A surface that mixes positive charge with exposed aromatic rings poses a chemical problem: a binder has to cover the greasy patches without stranding the charges beside them. Here that surface belongs to methylated-DNA--[protein]-cysteine S-methyltransferase from Acidobacteriota, and its partner is an 87-residue minibinder.

Target: MAQIPWNQRVWRLVNRIPEGRVASYGQIARLLGEPRKARHVGYALAATPPGLIIPWQRVVNGQGRISFPEHSEKYRRQRGKLEDEGVEFSESGRINLRLFGWQPEG

Starting binder: HENFYSMDVEDIYQVLMGGYEDEEENETEEEVEEDIREIAEEMDTELLKRNEEVAKKMMKEAKDTNPYRYREAKIMLRVVREELRRR

Every verdict on binding below comes from predicted structures, so the complexes and outcomes alike are computed rather than measured. Residues belong to the binder unless marked as the target's.

## Mutant 1

When E42M and L47R are modeled, the complex is destabilized. Glu42 had hydrogen-bonded to target Asn7, and Leu47 had rested against target Ala47. The mutant has no reliable pose, but methionine makes poor hydrogen bonds and arginine probably suits a small nonpolar patch badly. The start remains the working design.

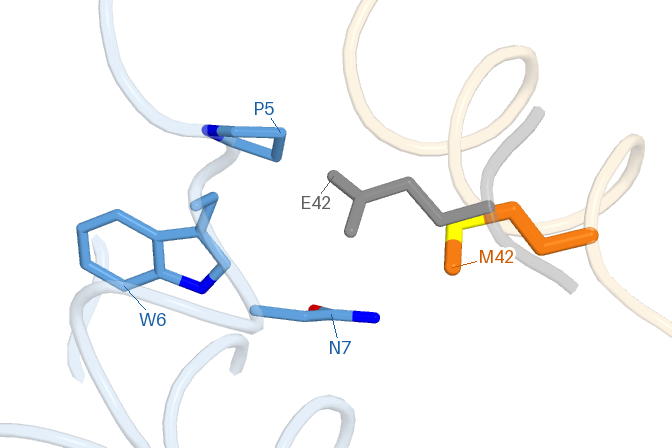
E42M near target Trp6 and Asn7, with the old side chain gray, the new one orange and target residues blue. Dashes in these pictures mark polar contacts in a single prediction; only those that persist from model to model count as bonds in the text.

## Mutant 2

With E23K and D35L, the binder is predicted to bind about as before. Position 23 makes no lasting contact either way. Leu35 keeps aspartate's contact with target His40 and adds target Trp6 and Lys37, yet the extra packing brings no clear benefit. Neither mutation is kept.

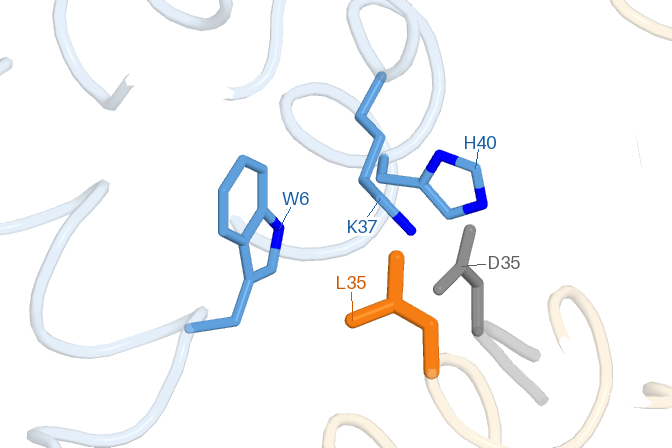
D35L beside target Trp6, Lys37 and His40.

## Mutant 3

For the V15E, L16F, I39S and E72T variant, predicted affinity falls sharply, and no dependable pose emerges. Val15, Leu16 and Ile39 had together covered target His40, Gly42, Tyr43 and Phe68, while Glu72 had paired with target Arg39. Making that patch more polar while removing a salt bridge plausibly explains the loss.

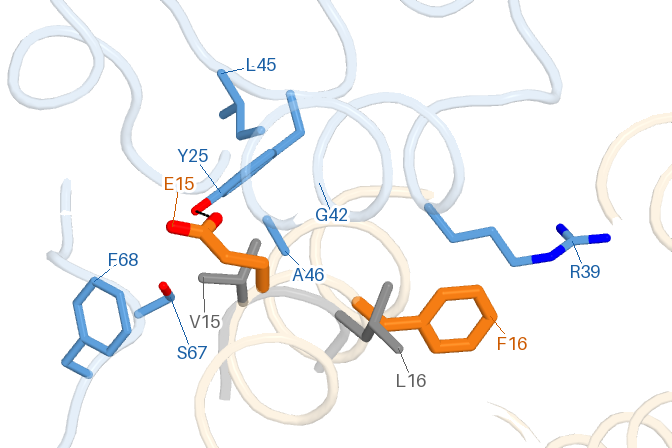
V15E and L16F near target Arg39, Gly42 and Phe68.

## Mutant 4

If the binder takes L16F, G19R and E72Y, it is expected to bind less strongly. In a shifted pose, position 16 trades packing against target Gly42 and Tyr43 for a backbone hydrogen bond to target Arg39. Tyr72 loses the salt bridge to that arginine. Arg19 gives up glycine's backbone bond and lies against target Arg36 and Arg39, where like charges may repel.

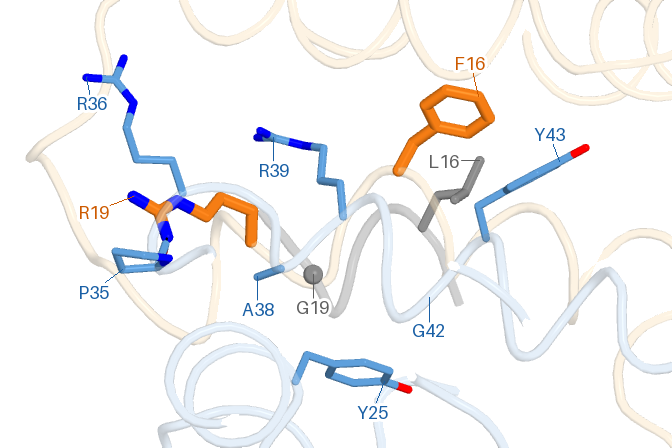
G19R and L16F near target Arg36, Arg39 and Tyr43.

## Mutant 5

Modeling F4G, E24R, D35I and L47A destabilizes the complex. Phe4, in the opening loop, had lain against target Trp56, Arg77 and Lys81, whereas glycine only grazes target Ile53. Ala47 loses target Ala47, Ile35 retains target His40, and Arg24 brushes two target arginines. The pose moves, and lost nonpolar packing is a likely cost.

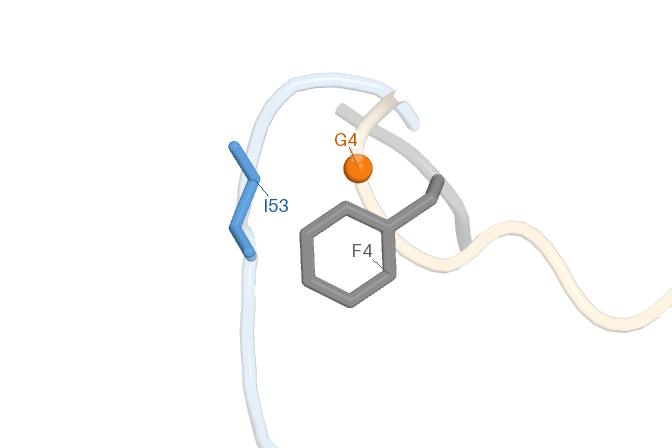
F4G near target Ile53, with the old binder overlaid on the new pose.

## Mutant 6

Carrying L16F, Y68E and M76V, the binder is predicted to bind less readily. Leu16 and Met76 had both touched target Tyr43, and neither replacement does, while position 68 stays outside the interface. Val15 moves from target Gly42 and Phe68 onto that tyrosine, suggesting that the new side-chain shapes reseat the first helix.

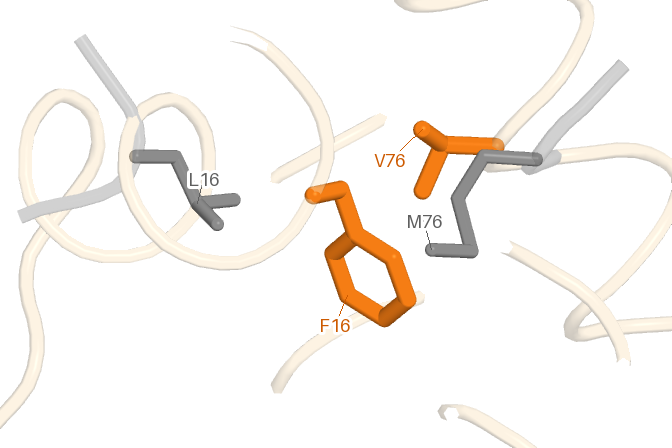
L16F and M76V, with the old binder overlaid on the new pose and no target residue close enough to draw.

## Mutant 7

For F4M, N51K and E72D, computed affinity falls. Methionine lacks the ring that met target Trp56, and aspartate has less reach toward target Arg39. Asn51 had only skimmed target Tyr43. Without a trustworthy pose, the cause stays uncertain.

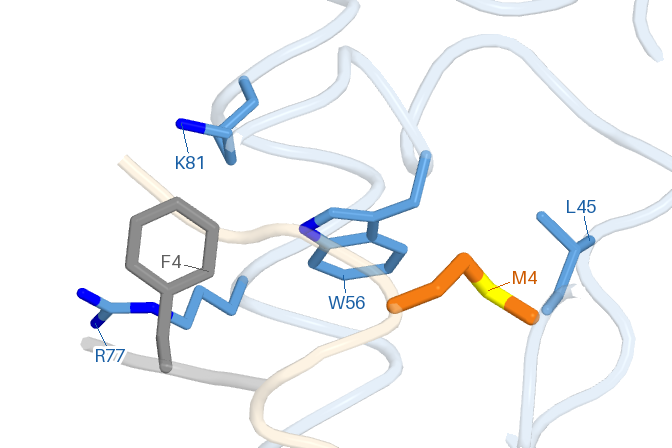
F4M overlaid on the earlier pose, near target Trp56, Arg77 and Lys81.

## Mutant 8

Given S6N, Q14N, M17G and T65V, the binder is expected to bind more strongly. Ser6 had bonded through its backbone to target Lys74; Asn6 instead meets target Thr48 and hydrogen-bonds to the backbone of target Pro49, a natural job for an amide. Asn14 keeps target Pro69 but releases target Phe68, and positions 17 and 65 make no lasting contact.

The pose also shifts, bringing Ile12 onto target Gly42 and Tyr43. No single mutation can claim the gain, and all four enter the working design.

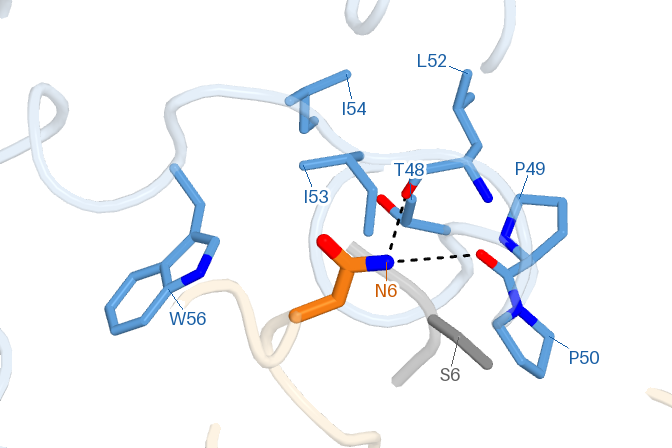
S6N near target Thr48 and Pro49, with the old binder overlaid on the new pose.

## Mutant 9

When M7L, N14G and D35S are modeled, the complex loses stability. Leu7 keeps target Ala46 but drops target Leu45, and Gly14 lets go of target Pro69. In the second helix, neutral Ser35 cannot replace the salt bridges that Asp35 made with target Arg36 and Arg39. Any of these losses could matter.

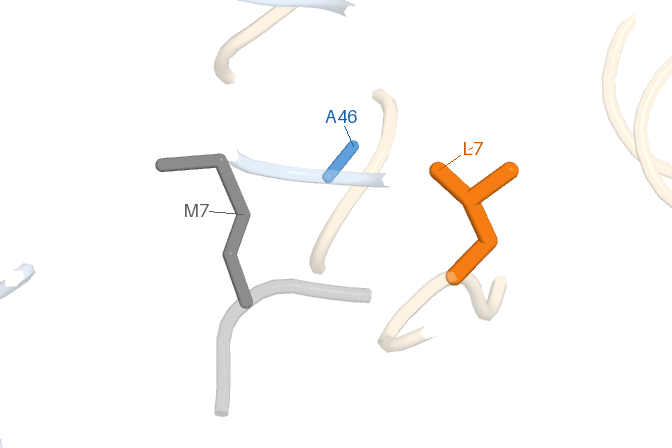
M7L near target Ala46, with the old binder overlaid on the new pose.

## Mutant 10

With F4A, D11T and D22I, the binder is predicted to bind much as before. Phe4 only grazes target Trp56 in the working design, and alanine packs there. Thr11 replaces a salt bridge to target Lys74 with a hydrogen bond, while Ile22 loses a hydrogen bond to target Gln63 but stays against it. These exchanges may roughly balance, and none is kept.

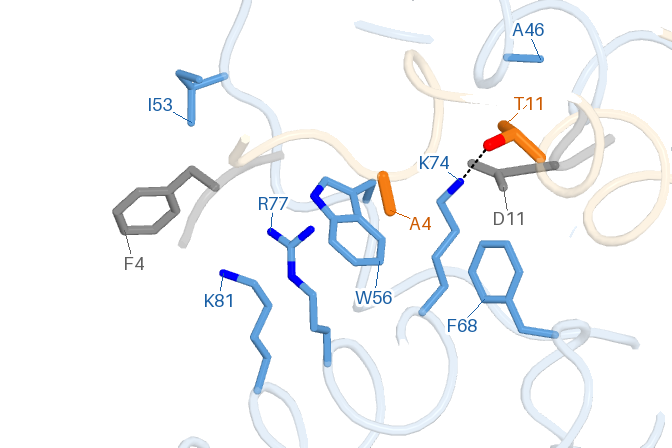
D11T and F4A near target Trp56, Phe68 and Lys74.

## Mutant 11

For the V15I and E24S variant, predicted affinity rises. Position 24 has no steady partner before or after. Ile15, in the first helix, touches target Tyr25 and Ser67 just as valine did, so its extra carbon may simply fill the space better. Both mutations join the working design.

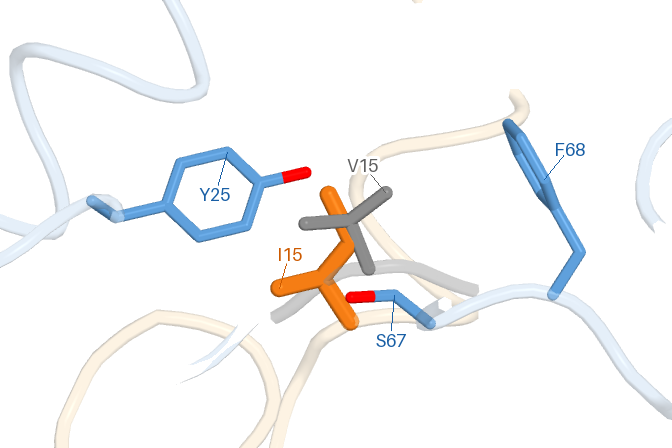
V15I beside target Tyr25, Ser67 and Phe68.

## Mutant 12

If N6Q, G18Y, D22I and E42Q are introduced, binding is expected to be far weaker. Asn6, by now bonded to the backbone of target Leu52, gives way to a longer amide that only brushes target Pro50. Tyr18 and Ile22 reach target Ser67 and Gln63, while position 42 loses a faint contact. The new packing apparently fails to offset a shift that breaks hydrogen bonds from Tyr5 and Glu72.

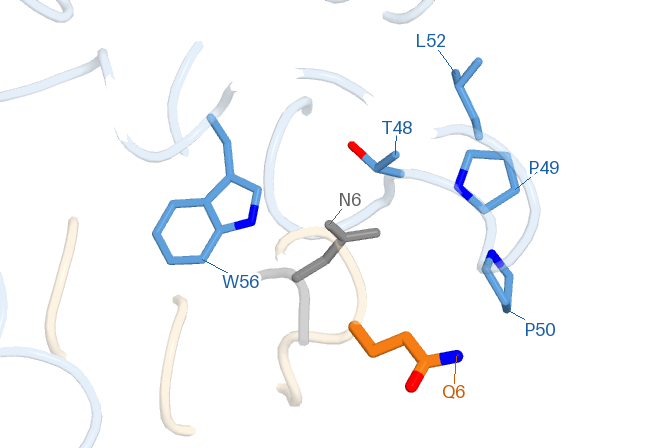
N6Q near target Pro50, Leu52 and Trp56.

## Mutant 13

Modeling G17L and E72D greatly destabilizes the complex. Position 17 stays clear of the target. From the fourth helix, Glu72 had made a salt bridge to target Arg39 and a hydrogen bond to target Tyr43. Aspartate, one carbon shorter, makes neither, which suggests that reach matters as well as charge.

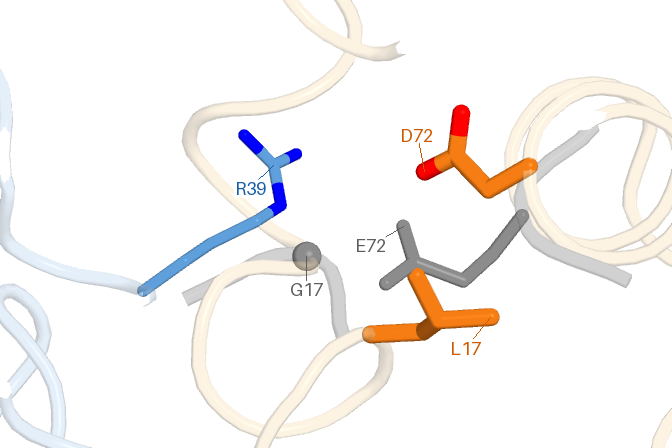
E72D and G17L with target Arg39, the old binder overlaid on the new pose.

## Mutant 14

Carrying V32Q, D35Q and N51V, the binder is predicted to bind far less readily. Gln32 still lies against target Arg39, and Val51 loses a faint touch on target Tyr43. Gln35 swaps its salt bridge for hydrogen bonds to target Arg36 and Arg39 as the pose moves. A neutral amide may be a poor substitute for an acid beside so much positive charge.

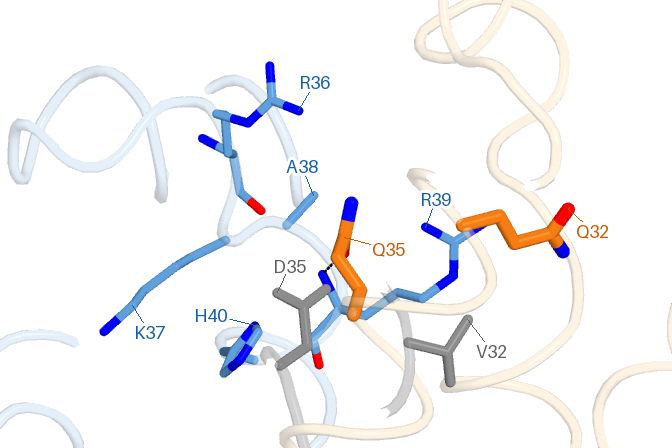
D35Q and V32Q near target Arg36, Arg39 and His40.

## Mutant 15

For V9F and I15Q, computed affinity drops steeply. Phe9 loses valine's slight contact with target Ala46. In a changed pose, Gln15 keeps target Tyr25, leaves target Ser67 and bonds to the backbone of target Gly42. That bond may not repay the cost of stripping water from an amide where isoleucine sat.

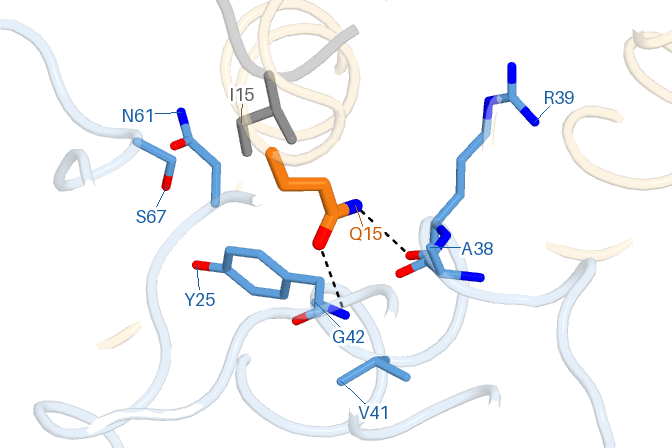
I15Q near target Tyr25, Arg39 and Gly42, with the old binder overlaid on the new pose.

## Mutant 16

Given Y20F, E21S, I39M and E72I, the binder is expected to bind much less strongly. Tyr20, Ile39 and Glu72 had all pressed against target Arg39, whereas Glu21 had no steady partner. Disturbing that cluster and removing its acid is a plausible cause, though the mutant cannot be placed reliably.

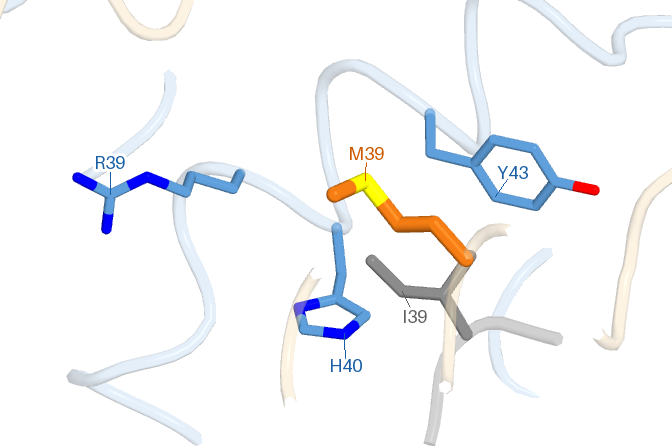
I39M beside target Arg39, His40 and Tyr43.

## Mutant 17

When N14Q, G19D, N51Q and E72M are modeled, the complex is strongly destabilized. Position 14 moves from target Pro69 to target Tyr25, Gly42 and Phe68, while positions 19 and 51 make little or no contact. Met72 loses glutamate's bonds to target Arg39 and Tyr43, and Asp11 leaves target Lys74. Those lost pairings may outweigh the new packing.

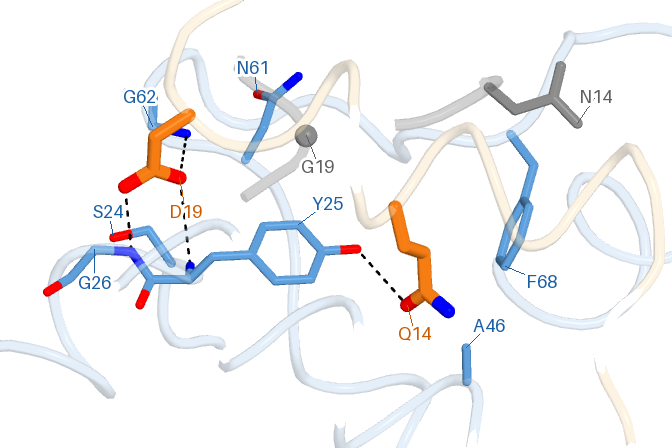
N14Q and G19D near target Tyr25, Asn61 and Phe68, with the old binder overlaid on the new pose.

## Mutant 18

With G17L, N51M and D64G, the binder is predicted to bind more readily. Their own contacts do not explain it: Leu17 newly grazes target Arg39, Met51 leaves target Tyr43, and position 64 stays away. The benefit may come from a shifted pose, in which Ile15 meets target Gly42 and the backbones of Leu16 and Gly19 bond to target Arg39 and Asn61, respectively.

All three mutations are kept. G17L also appears in mutant 13, so E72D looks the likelier culprit there.

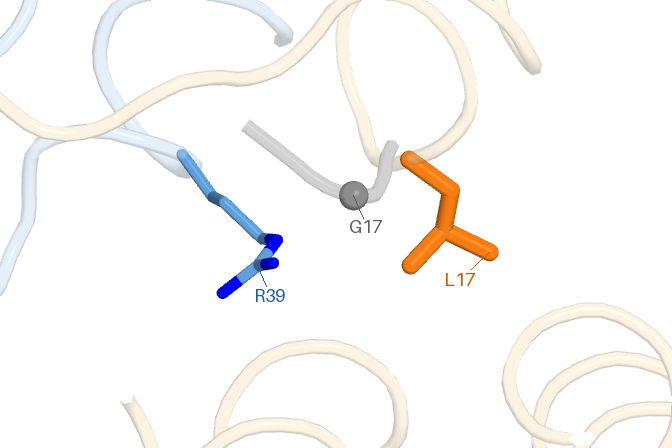
G17L near target Arg39.

## Mutant 19

For F4L, Y5G, E27T and E38K, predicted affinity falls sharply. Leu4 retains target Leu45 and Trp56 but loses target Ala46, and Gly5 abandons target Thr48 and Pro50. Thr27 forfeits a salt bridge to target Arg39, and Lys38 a hydrogen bond to target His40. Packing and charge matching probably both suffer.

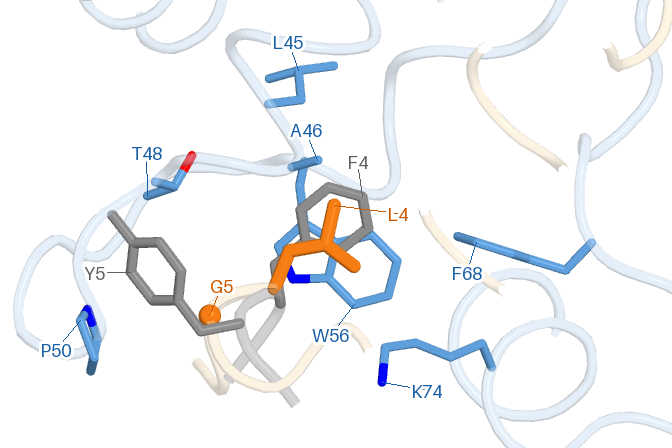
F4L and Y5G near target Leu45, Pro50 and Trp56.

## What this target wants

The best design overall is mutant 18, with a confidently modeled interface and far better predicted binding than the start. Its net mutations are S6N, Q14N, V15I, M17L, E24S, N51M, D64G and T65V.

Final binder: HENFYNMDVEDIYNILLGGYEDESENETEEEVEEDIREIAEEMDTELLKRMEEVAKKMMKEAKGVNPYRYREAKIMLRVVREELRRR

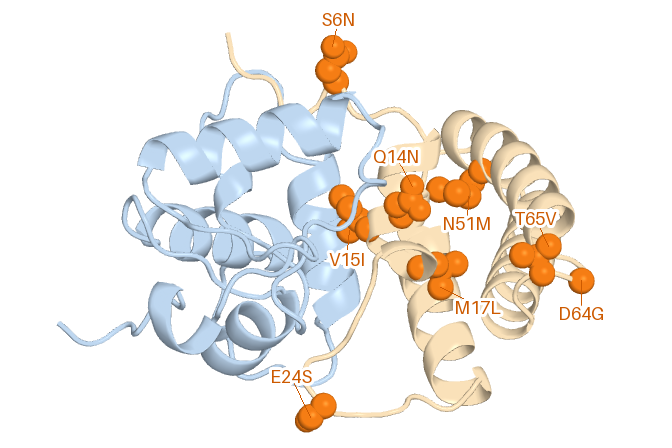
The final complex, with the target pale blue, the binder pale orange and side chains that differ from the start as orange spheres.

The predictions favor acids around target Arg39, where Glu27 and Asp35 form the final salt bridges, although leucine at 35 is tolerated early on. They also favor keeping Glu72: every mutant that replaces it fares worse, though always alongside other changes, and it is not among the final contacts.

For packing, they favor aliphatic side chains: Ile15 against target Tyr25, Gly42 and Phe68, Leu16 against target Arg39, and Ile12, Ile39 and Leu47 around target Tyr43. In the opening loop, Phe4 covers target Trp56 and Tyr5 covers target Pro50, though one mutant tolerates alanine at 4. Residues 19 and 21 to 23 add backbone hydrogen bonds along the target's Asn61 to Gln63 loop.

The changes to avoid, as far as grouped mutations can show, are polar residues at 15, phenylalanine at 16, glycine in place of the opening loop's rings, and new positive charge beside the target's arginines. Extra contacts alone do not ensure better predicted binding, since the whole binder can shift and lose others.